Side-chain changes in a minibinder against the small subunit of 2-halobenzoate 1,2-dioxygenase

The surface covered by the binder on the small subunit of 2-halobenzoate 1,2-dioxygenase comprised a long loop with acidic and basic stretches, the largely hydrophobic strand following it, part of a helix, and a loop near the C-terminus. All structures and changes in binding described here were computed, and none was measured in the laboratory.

Target sequence: MTSLESSYLDVVAFIFREARLLDDRSWDEWLECYDPEAVFWMPCWDDADTLVDDPRKHVSLIYYSDRMGLEDRVFRLRSERSGASTPEPRTTHNIANVEILERTERQIEARFNWHTMNYRYKLLDHYFGTSFYTLKVSSSGLSILNKKVVLKNDLIHQVIDVYHV

Starting binder, 86 residues: MDLDEVVAAARRQYRRYAPRLPDLILQLPAEIGESVAAEVDESRDTPAVRRILEEVGADEALLLPDGVVLAKRGGNYELWVPPEPR

Predicted starting complex, target first:
Amino acid sequence: MTSLESSYLDVVAFIFREARLLDDRSWDEWLECYDPEAVFWMPCWDDADTLVDDPRKHVSLIYYSDRMGLEDRVFRLRSERSGASTPEPRTTHNIANVEILERTERQIEARFNWHTMNYRYKLLDHYFGTSFYTLKVSSSGLSILNKKVVLKNDLIHQVIDVYHV
Amino acid sequence: MDLDEVVAAARRQYRRYAPRLPDLILQLPAEIGESVAAEVDESRDTPAVRRILEEVGADEALLLPDGVVLAKRGGNYELWVPPEPR
């Protein structure tokens, strides 16, 4: 097995694990997938059906310039469950077509297609798209430095949250 | 983006994504959020603003046109976009 093949398997395992942690609602372990300075960005589509290309100049569906935003969002999710009698969402993230786009000693850029089935309120919703990860390579393994989530269905029935994508 | 552009963008995104959602929450860049907040001379004390301050734990909340609320927490700005008024 070449170093490129081993690197690919490590990336796939990491992406699969991150998705599983969302499906299992393992929030602390999920957050640890992210570097403290990780950017999380889900851009909007503009009026010409062109993806917005600068999170600093336009609104986004989600944009956090470091991990603190994700931590705050997890805190809100935990508070809703604790203080509400609403059902928990049930999700499965289906990941396919993982490609390594670039690789250096310290970083890997990858893309993949995803499809999340979400069941809540007796309603089945589908979310799908393509995500682009910049992964930091360190002695402790892989972590996310940048997650760009391109949501391709732009009619949804619930407020989008981190576990849908 | 100025105030009018921010509100228009918020309403376009609401109509695109979720005409039946309770609220759509968008993230606004800090520079744009600060500029828009400076354009809003006085914020009204409404039930919507109070809910955002309490629910989000925001440091500040400003009512924008069309019922949109700009919430600030630390250096981060969010737009809370309710269903259209009618």

In the starting model, the binder's first helix formed salt bridges from Arg12 to target Asp47 and from Arg16 to target Asp49 and Asp154, while its Tyr17 lay against target Leu61, Asp154 and Ile156. The binder's first strand ran beside target Val59 to Tyr64. Each variant was made from, and compared with, the best design to that point, termed the template.

1. According to the model, L26R likely diminished binding greatly. Leu26, in the binder's first strand, had rested on target Val59 and Leu61, whereas the arginine variant could not be placed reliably. A long, charged side chain was presumably ill suited to these two aliphatic residues.

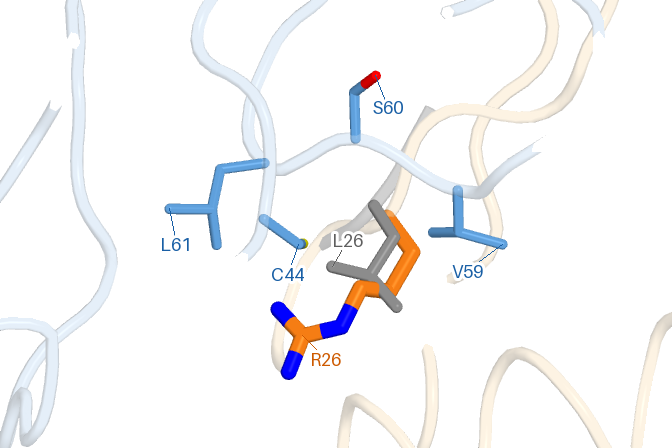
L26R with target Cys44, Val59, Ser60 and Leu61, showing the old side chain in gray, the new one in orange and target residues in blue. In every panel, a dashed line is a polar contact in that particular model; some don't hold up in repeat predictions, and the text doesn't count them.

2. P29Y was evaluated for its effect on binding, and the prediction was strongly unfavorable. Binder Pro29, in the loop after the first strand, had lain against target Arg56 and His58. With tyrosine no dependable complex emerged, suggesting that this loop needed proline's compactness or rigidity.

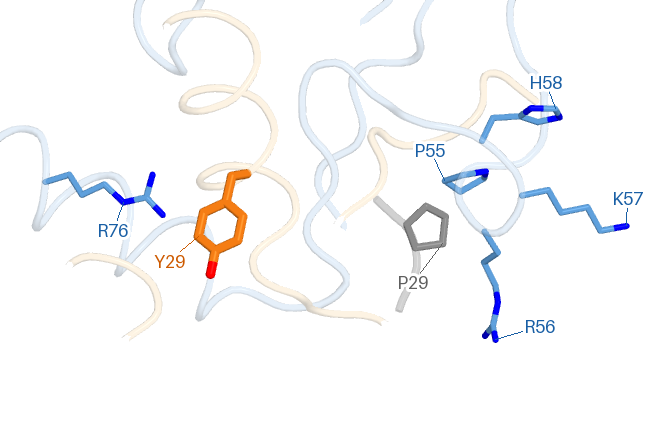
P29Y, superposed on the template's pose, with target Pro55, Arg56, Lys57, His58 and Arg76.

3. The binder bearing M1Y was predicted to engage the target about as tightly as the template. Its N-terminal methionine had only grazed target Lys57 and His58. The tyrosine formed a hydrogen bond to His58, and binder Tyr17 gained one to the backbone of target Trp45, but these brought no evident advantage and the change was not kept.

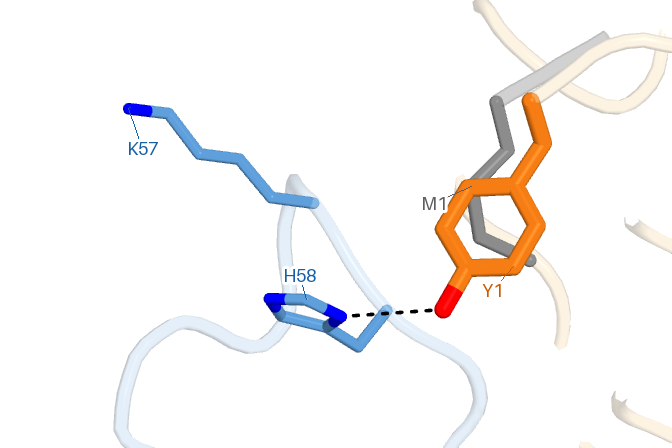
M1Y beside target Lys57 and His58.

4. The model indicated that L26P likely weakened binding severely. The contacts of binder Leu26 with target Val59 and Leu61 gave way to an uncertain placement of the whole binder. Proline lacks an amide hydrogen and restricts the backbone, so it may have distorted the strand as well as removing leucine's reach.

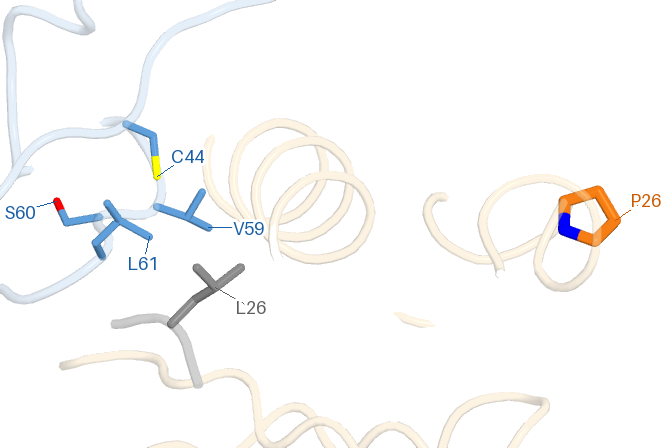
L26P, superposed on the template's pose, with target Cys44, Val59, Ser60 and Leu61.

5. When L28V was evaluated, the prediction was strongly favorable. In the loop after the binder's first strand, leucine had scarcely reached target Val59, whereas valine packed against it. Binder Met1, Ala9 and Gln13 gained contacts with target Lys57, Val59 and His58, respectively, although binder Ile32 left Lys57. The shorter, branched side chain may have let the binder settle closer. This variant became the template.

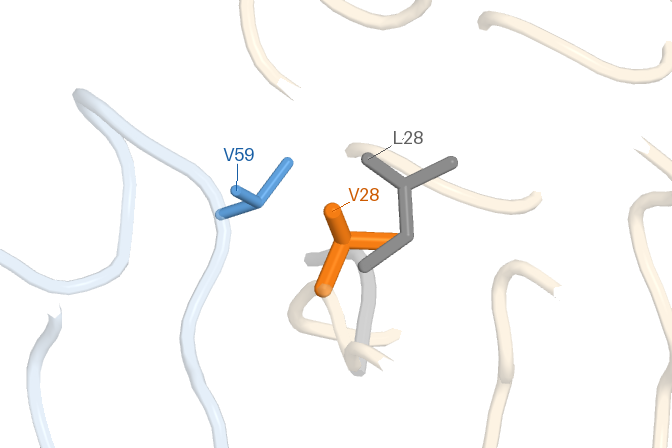
L28V beside target Val59.

6. The binder bearing Q13V, Q27H and R73F was predicted to engage the target more tightly than the template, and replaced it. In the first helix, Val13 retained target Cys44 and Val59 but gave up His58 and a hydrogen bond to the Trp45 backbone. Binder His27 preserved glutamine's hydrogen bonds to the backbones of target Ser60 and Tyr63, and its packing on Ile62, Tyr63 and Tyr64. In the binder's third strand, Phe73 still met target Arg76 without placing a positive charge beside it. Relief of repulsion was plausible, but no single change could be credited.

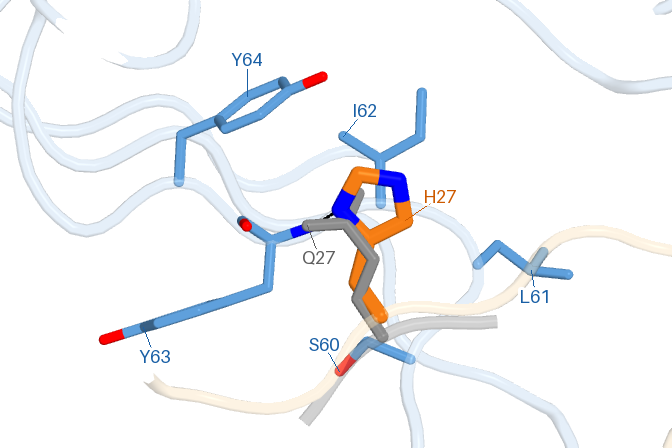
Q27H along target Ser60 to Tyr64.

7. From the model, I32R likely had no effect on binding. Ile32, in the binder's second helix, had packed against target Arg56, which the new arginine only brushed. That contact seemed to matter little, and the template was retained.

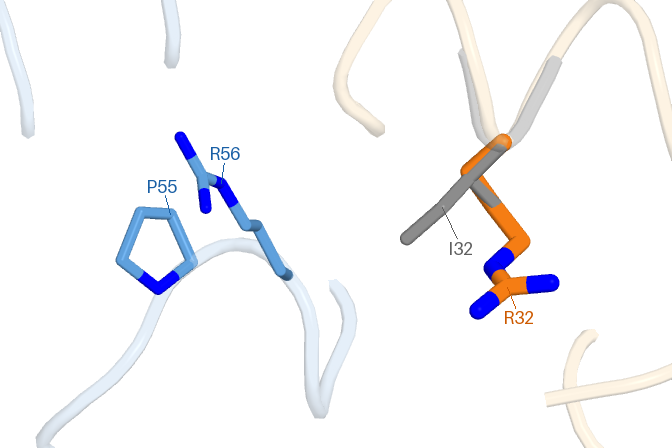
I32R near target Pro55 and Arg56.

8. A10R, Y17R and I32V were evaluated together, and the prediction was unfavorable. Binder Tyr17 had packed on target Leu61, Asp154 and Ile156 and hydrogen-bonded to the Trp45 and Ile156 backbones, whereas arginine held no stable contact. Binder positions 10 and 32 kept their contacts. Elsewhere, binder Val13 and Leu79 lost target Val59, while Met1 and Arg12 gained hydrogen bonds to target Arg56 and His58. Loss of the tyrosine was the likeliest cause, though it was not isolated.

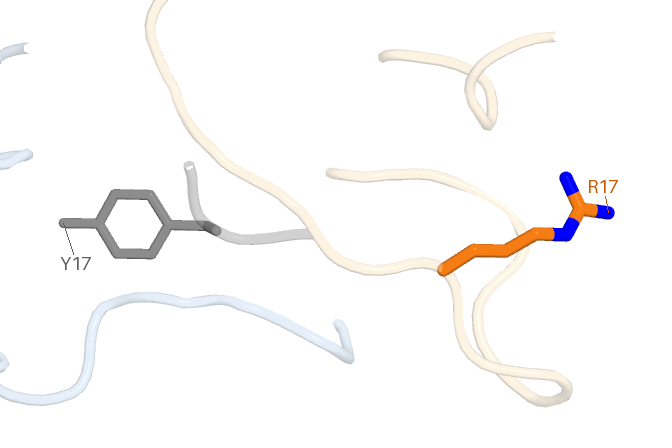
Y17R, with the earlier binder superposed on the new pose and no target residue near enough to be drawn.

9. The binder bearing H27Q was expected to engage the target about as tightly as the template. The restored glutamine kept histidine's contacts and added a hydrogen bond to the target's Arg73, while binder Leu21 lost target His157. His27 stayed, but the result suggested that the gain in variant 6 came from Q13V, R73F or both.

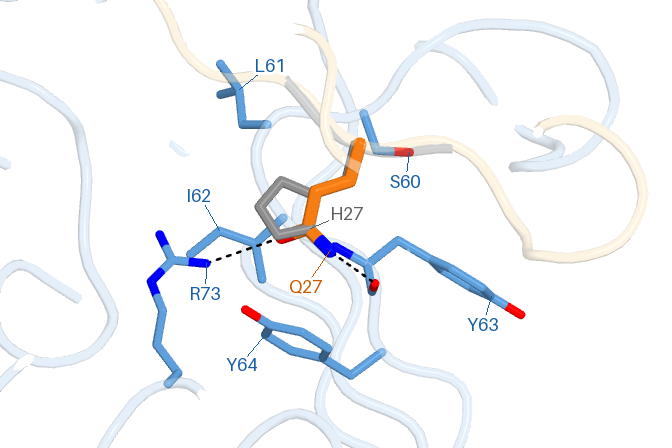
H27Q with target Ser60 to Tyr64 and Arg73.

10. By the model's account, N76S likely left binding unchanged. Both side chains, in the binder's fourth strand, lay against target Tyr64, so either small polar residue appeared adequate. Asparagine was retained.

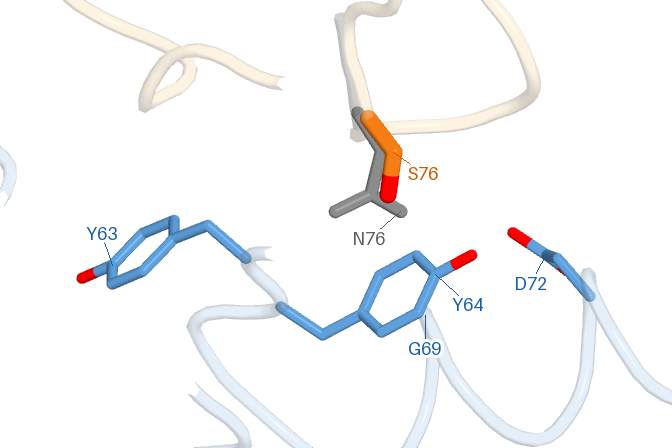
N76S with target Tyr63, Tyr64, Gly69 and Asp72.

11. L26Y was assessed, and its computed effect was strongly unfavorable. Tyrosine kept leucine's contacts with target Val59 and Leu61 and extended to Cys44 and Ser60. Binder Arg12 gained a hydrogen bond to target His58 and binder Glu31 a salt bridge to target Arg56, but binder Ala9 lost Val59. The added contacts did not explain the decline, although the bulky ring may have crowded a site that fitted leucine.

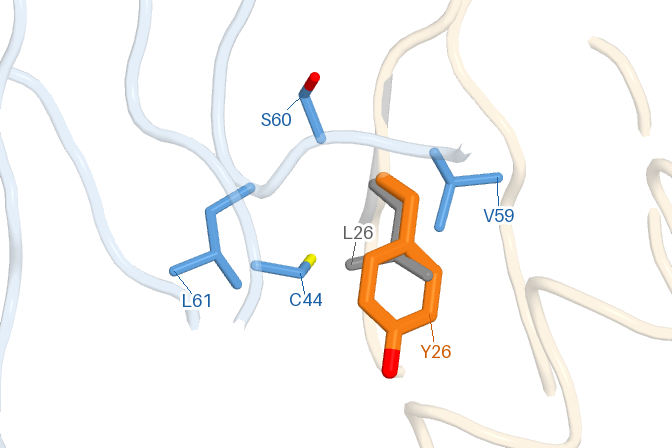
L26Y among target Cys44, Val59, Ser60 and Leu61.

12. The binder bearing P19G, L26D and P29V was predicted to engage the target far less tightly than the template. Binder Pro19, in a loop, had skimmed target Leu155, while Leu26 had covered target Val59 and Leu61, and Pro29 had met target Pro55, Arg56 and Tyr63. The variant had no trustworthy bound arrangement. A carboxylate facing hydrophobic residues and the loss of two loop-stiffening prolines could each have contributed.

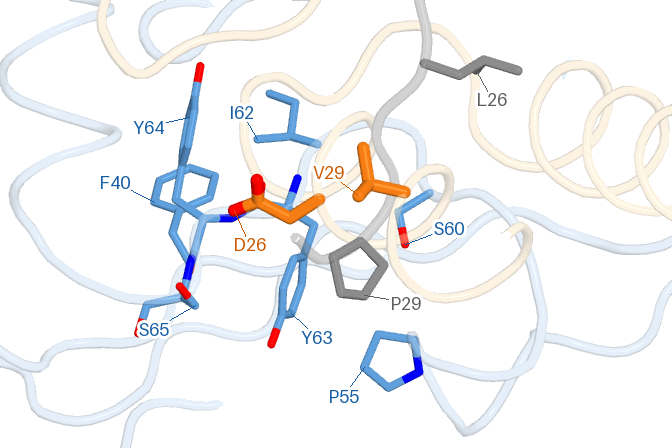
P29V and L26D, superposed on the template's pose, with target residues including Pro55, Ser60, Ile62 and Tyr63.

13. The model suggested that V13L likely made no difference to binding. Leucine, like valine, packed on target Cys44 and Val59. Binder Met1 and Ile32 gained contacts with target Val59 and Lys57, while binder Ala9 and Pro29 lost theirs with Val59 and Pro55. The site seemed to accept either aliphatic residue, and valine stayed.

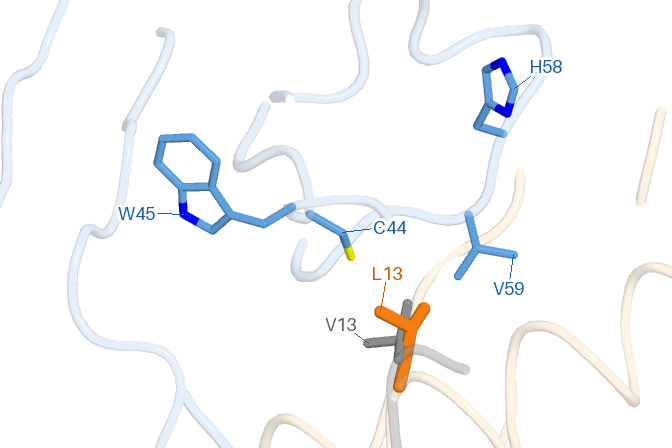
V13L with target Cys44, Trp45, His58 and Val59.

14. L26A, H27Q and F73Y were evaluated jointly, and the prediction was unfavorable. Binder Ala26 reached target Val59 but no longer Leu61. Gln27 again hydrogen-bonded to the target's Arg73, binder Tyr73 touched target Asp72 as well as Arg76, and binder Pro29 lost target Arg56. Since H27Q alone had been neutral, the shortened side chain at position 26 was the probable cause, although F73Y could not be excluded.

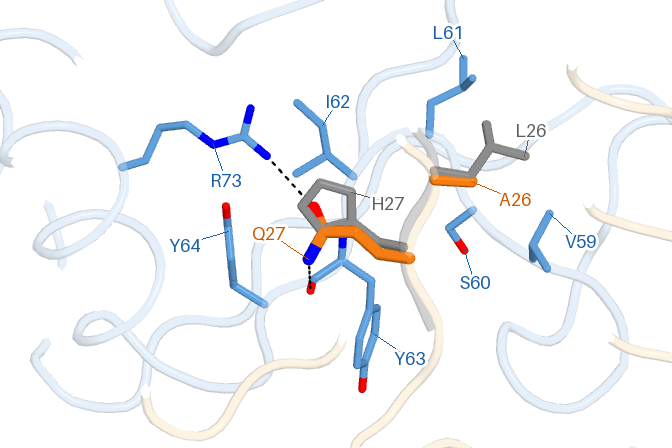
H27Q and L26A with target Val59 to Tyr64 and Arg73.

15. The binder bearing M1Y, now made from the later template, was predicted to engage the target less tightly. Binder Met1 here packed on target Lys57 and His58, and tyrosine kept both contacts while adding a hydrogen bond to the Val59 backbone. These contacts did not account for the loss, but the contrast with variant 3 suggested that the effect depended on the surrounding sequence.

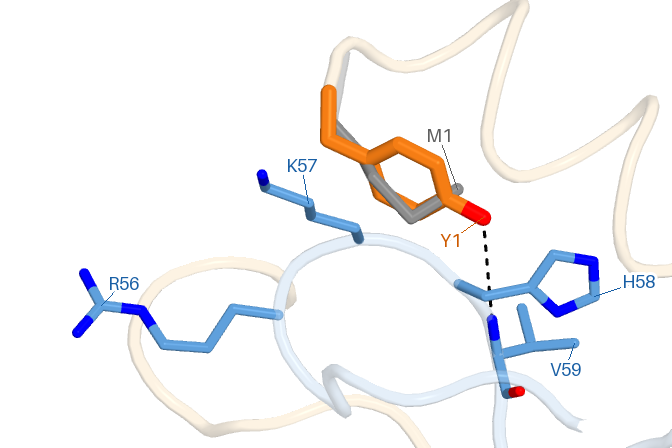
M1Y with target Arg56, Lys57, His58 and Val59.

16. According to the model, A10E likely reduced binding sharply. Ala10, in the binder's first helix, had lightly touched target Val59, and glutamate made no lasting contact. So small a loss hardly explained the outcome, though a larger, charged residue may have been difficult to accommodate near this hydrophobic patch.

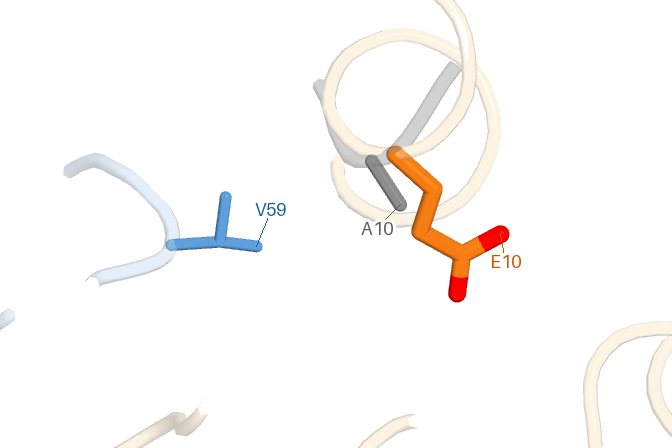
A10E near target Val59.

17. D23L was evaluated, and the prediction was favorable. In the loop before the binder's first strand, aspartate and leucine alike made only glancing contact with target Val159, so the contacts left the gain unexplained. A nonpolar residue may have suited that neighbor better than a charge. The change was kept.

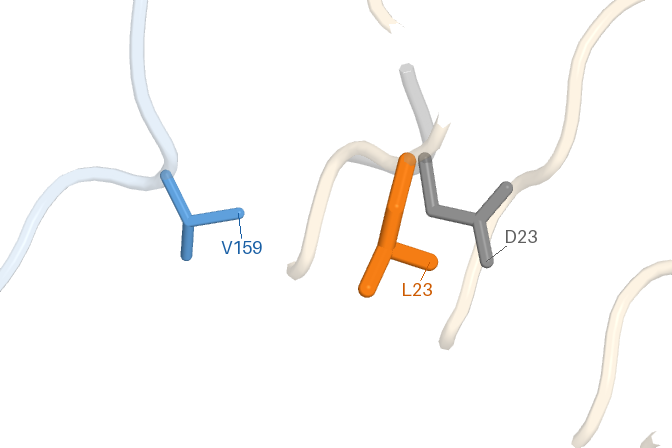
D23L near target Val159.

The best design overall was variant 17, which carried Q13V, D23L, Q27H, L28V and R73F. Its interface was modelled with confidence, and its predicted binding was far better than that of the starting design.

Final binder: MDLDEVVAAARRVYRRYAPRLPLLILHVPAEIGESVAAEVDESRDTPAVRRILEEVGADEALLLPDGVVLAKFGGNYELWVPPEPR

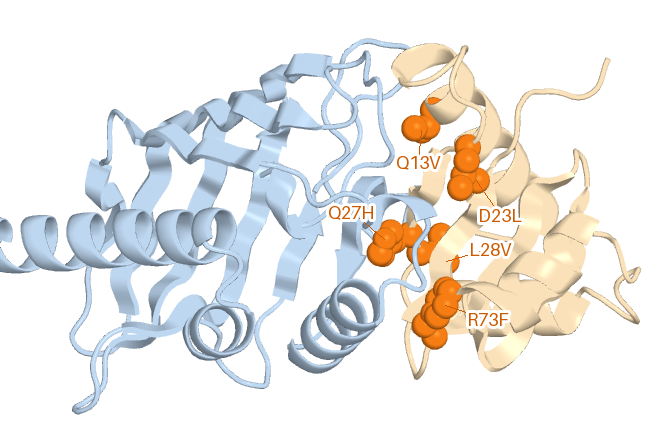
The final complex, with the target in pale blue, the binder in pale orange and side chains differing from the start as orange spheres.

Taken together, the predictions favored a binder that fitted moderately sized aliphatic side chains around target Val59 and Leu61: leucine at position 26, valine rather than leucine at 28, and valine or leucine at 13. Beside these, the preferred designs retained Pro29, a small Ala10, and Tyr17 reaching toward target Ile156. Histidine or glutamine served at position 27, whose backbone paired with target Ser60. Leucine was preferred to aspartate at 23, while support for an uncharged residue at 73, facing target Arg76, came only from a combined change. The salt bridges of binder Arg12, Arg16 and Glu78 were present in the final model, but these residues were never varied, and positions 32 and 76 tolerated the single changes tried. The predictions disfavored charge, proline or aromatic bulk at 26, tyrosine at 29, glutamate at 10, tyrosine at 1 in the later template and, less certainly, alanine at 26 or arginine at 17. On this surface they appeared to reward close hydrophobic fit more than additional hydrogen bonds.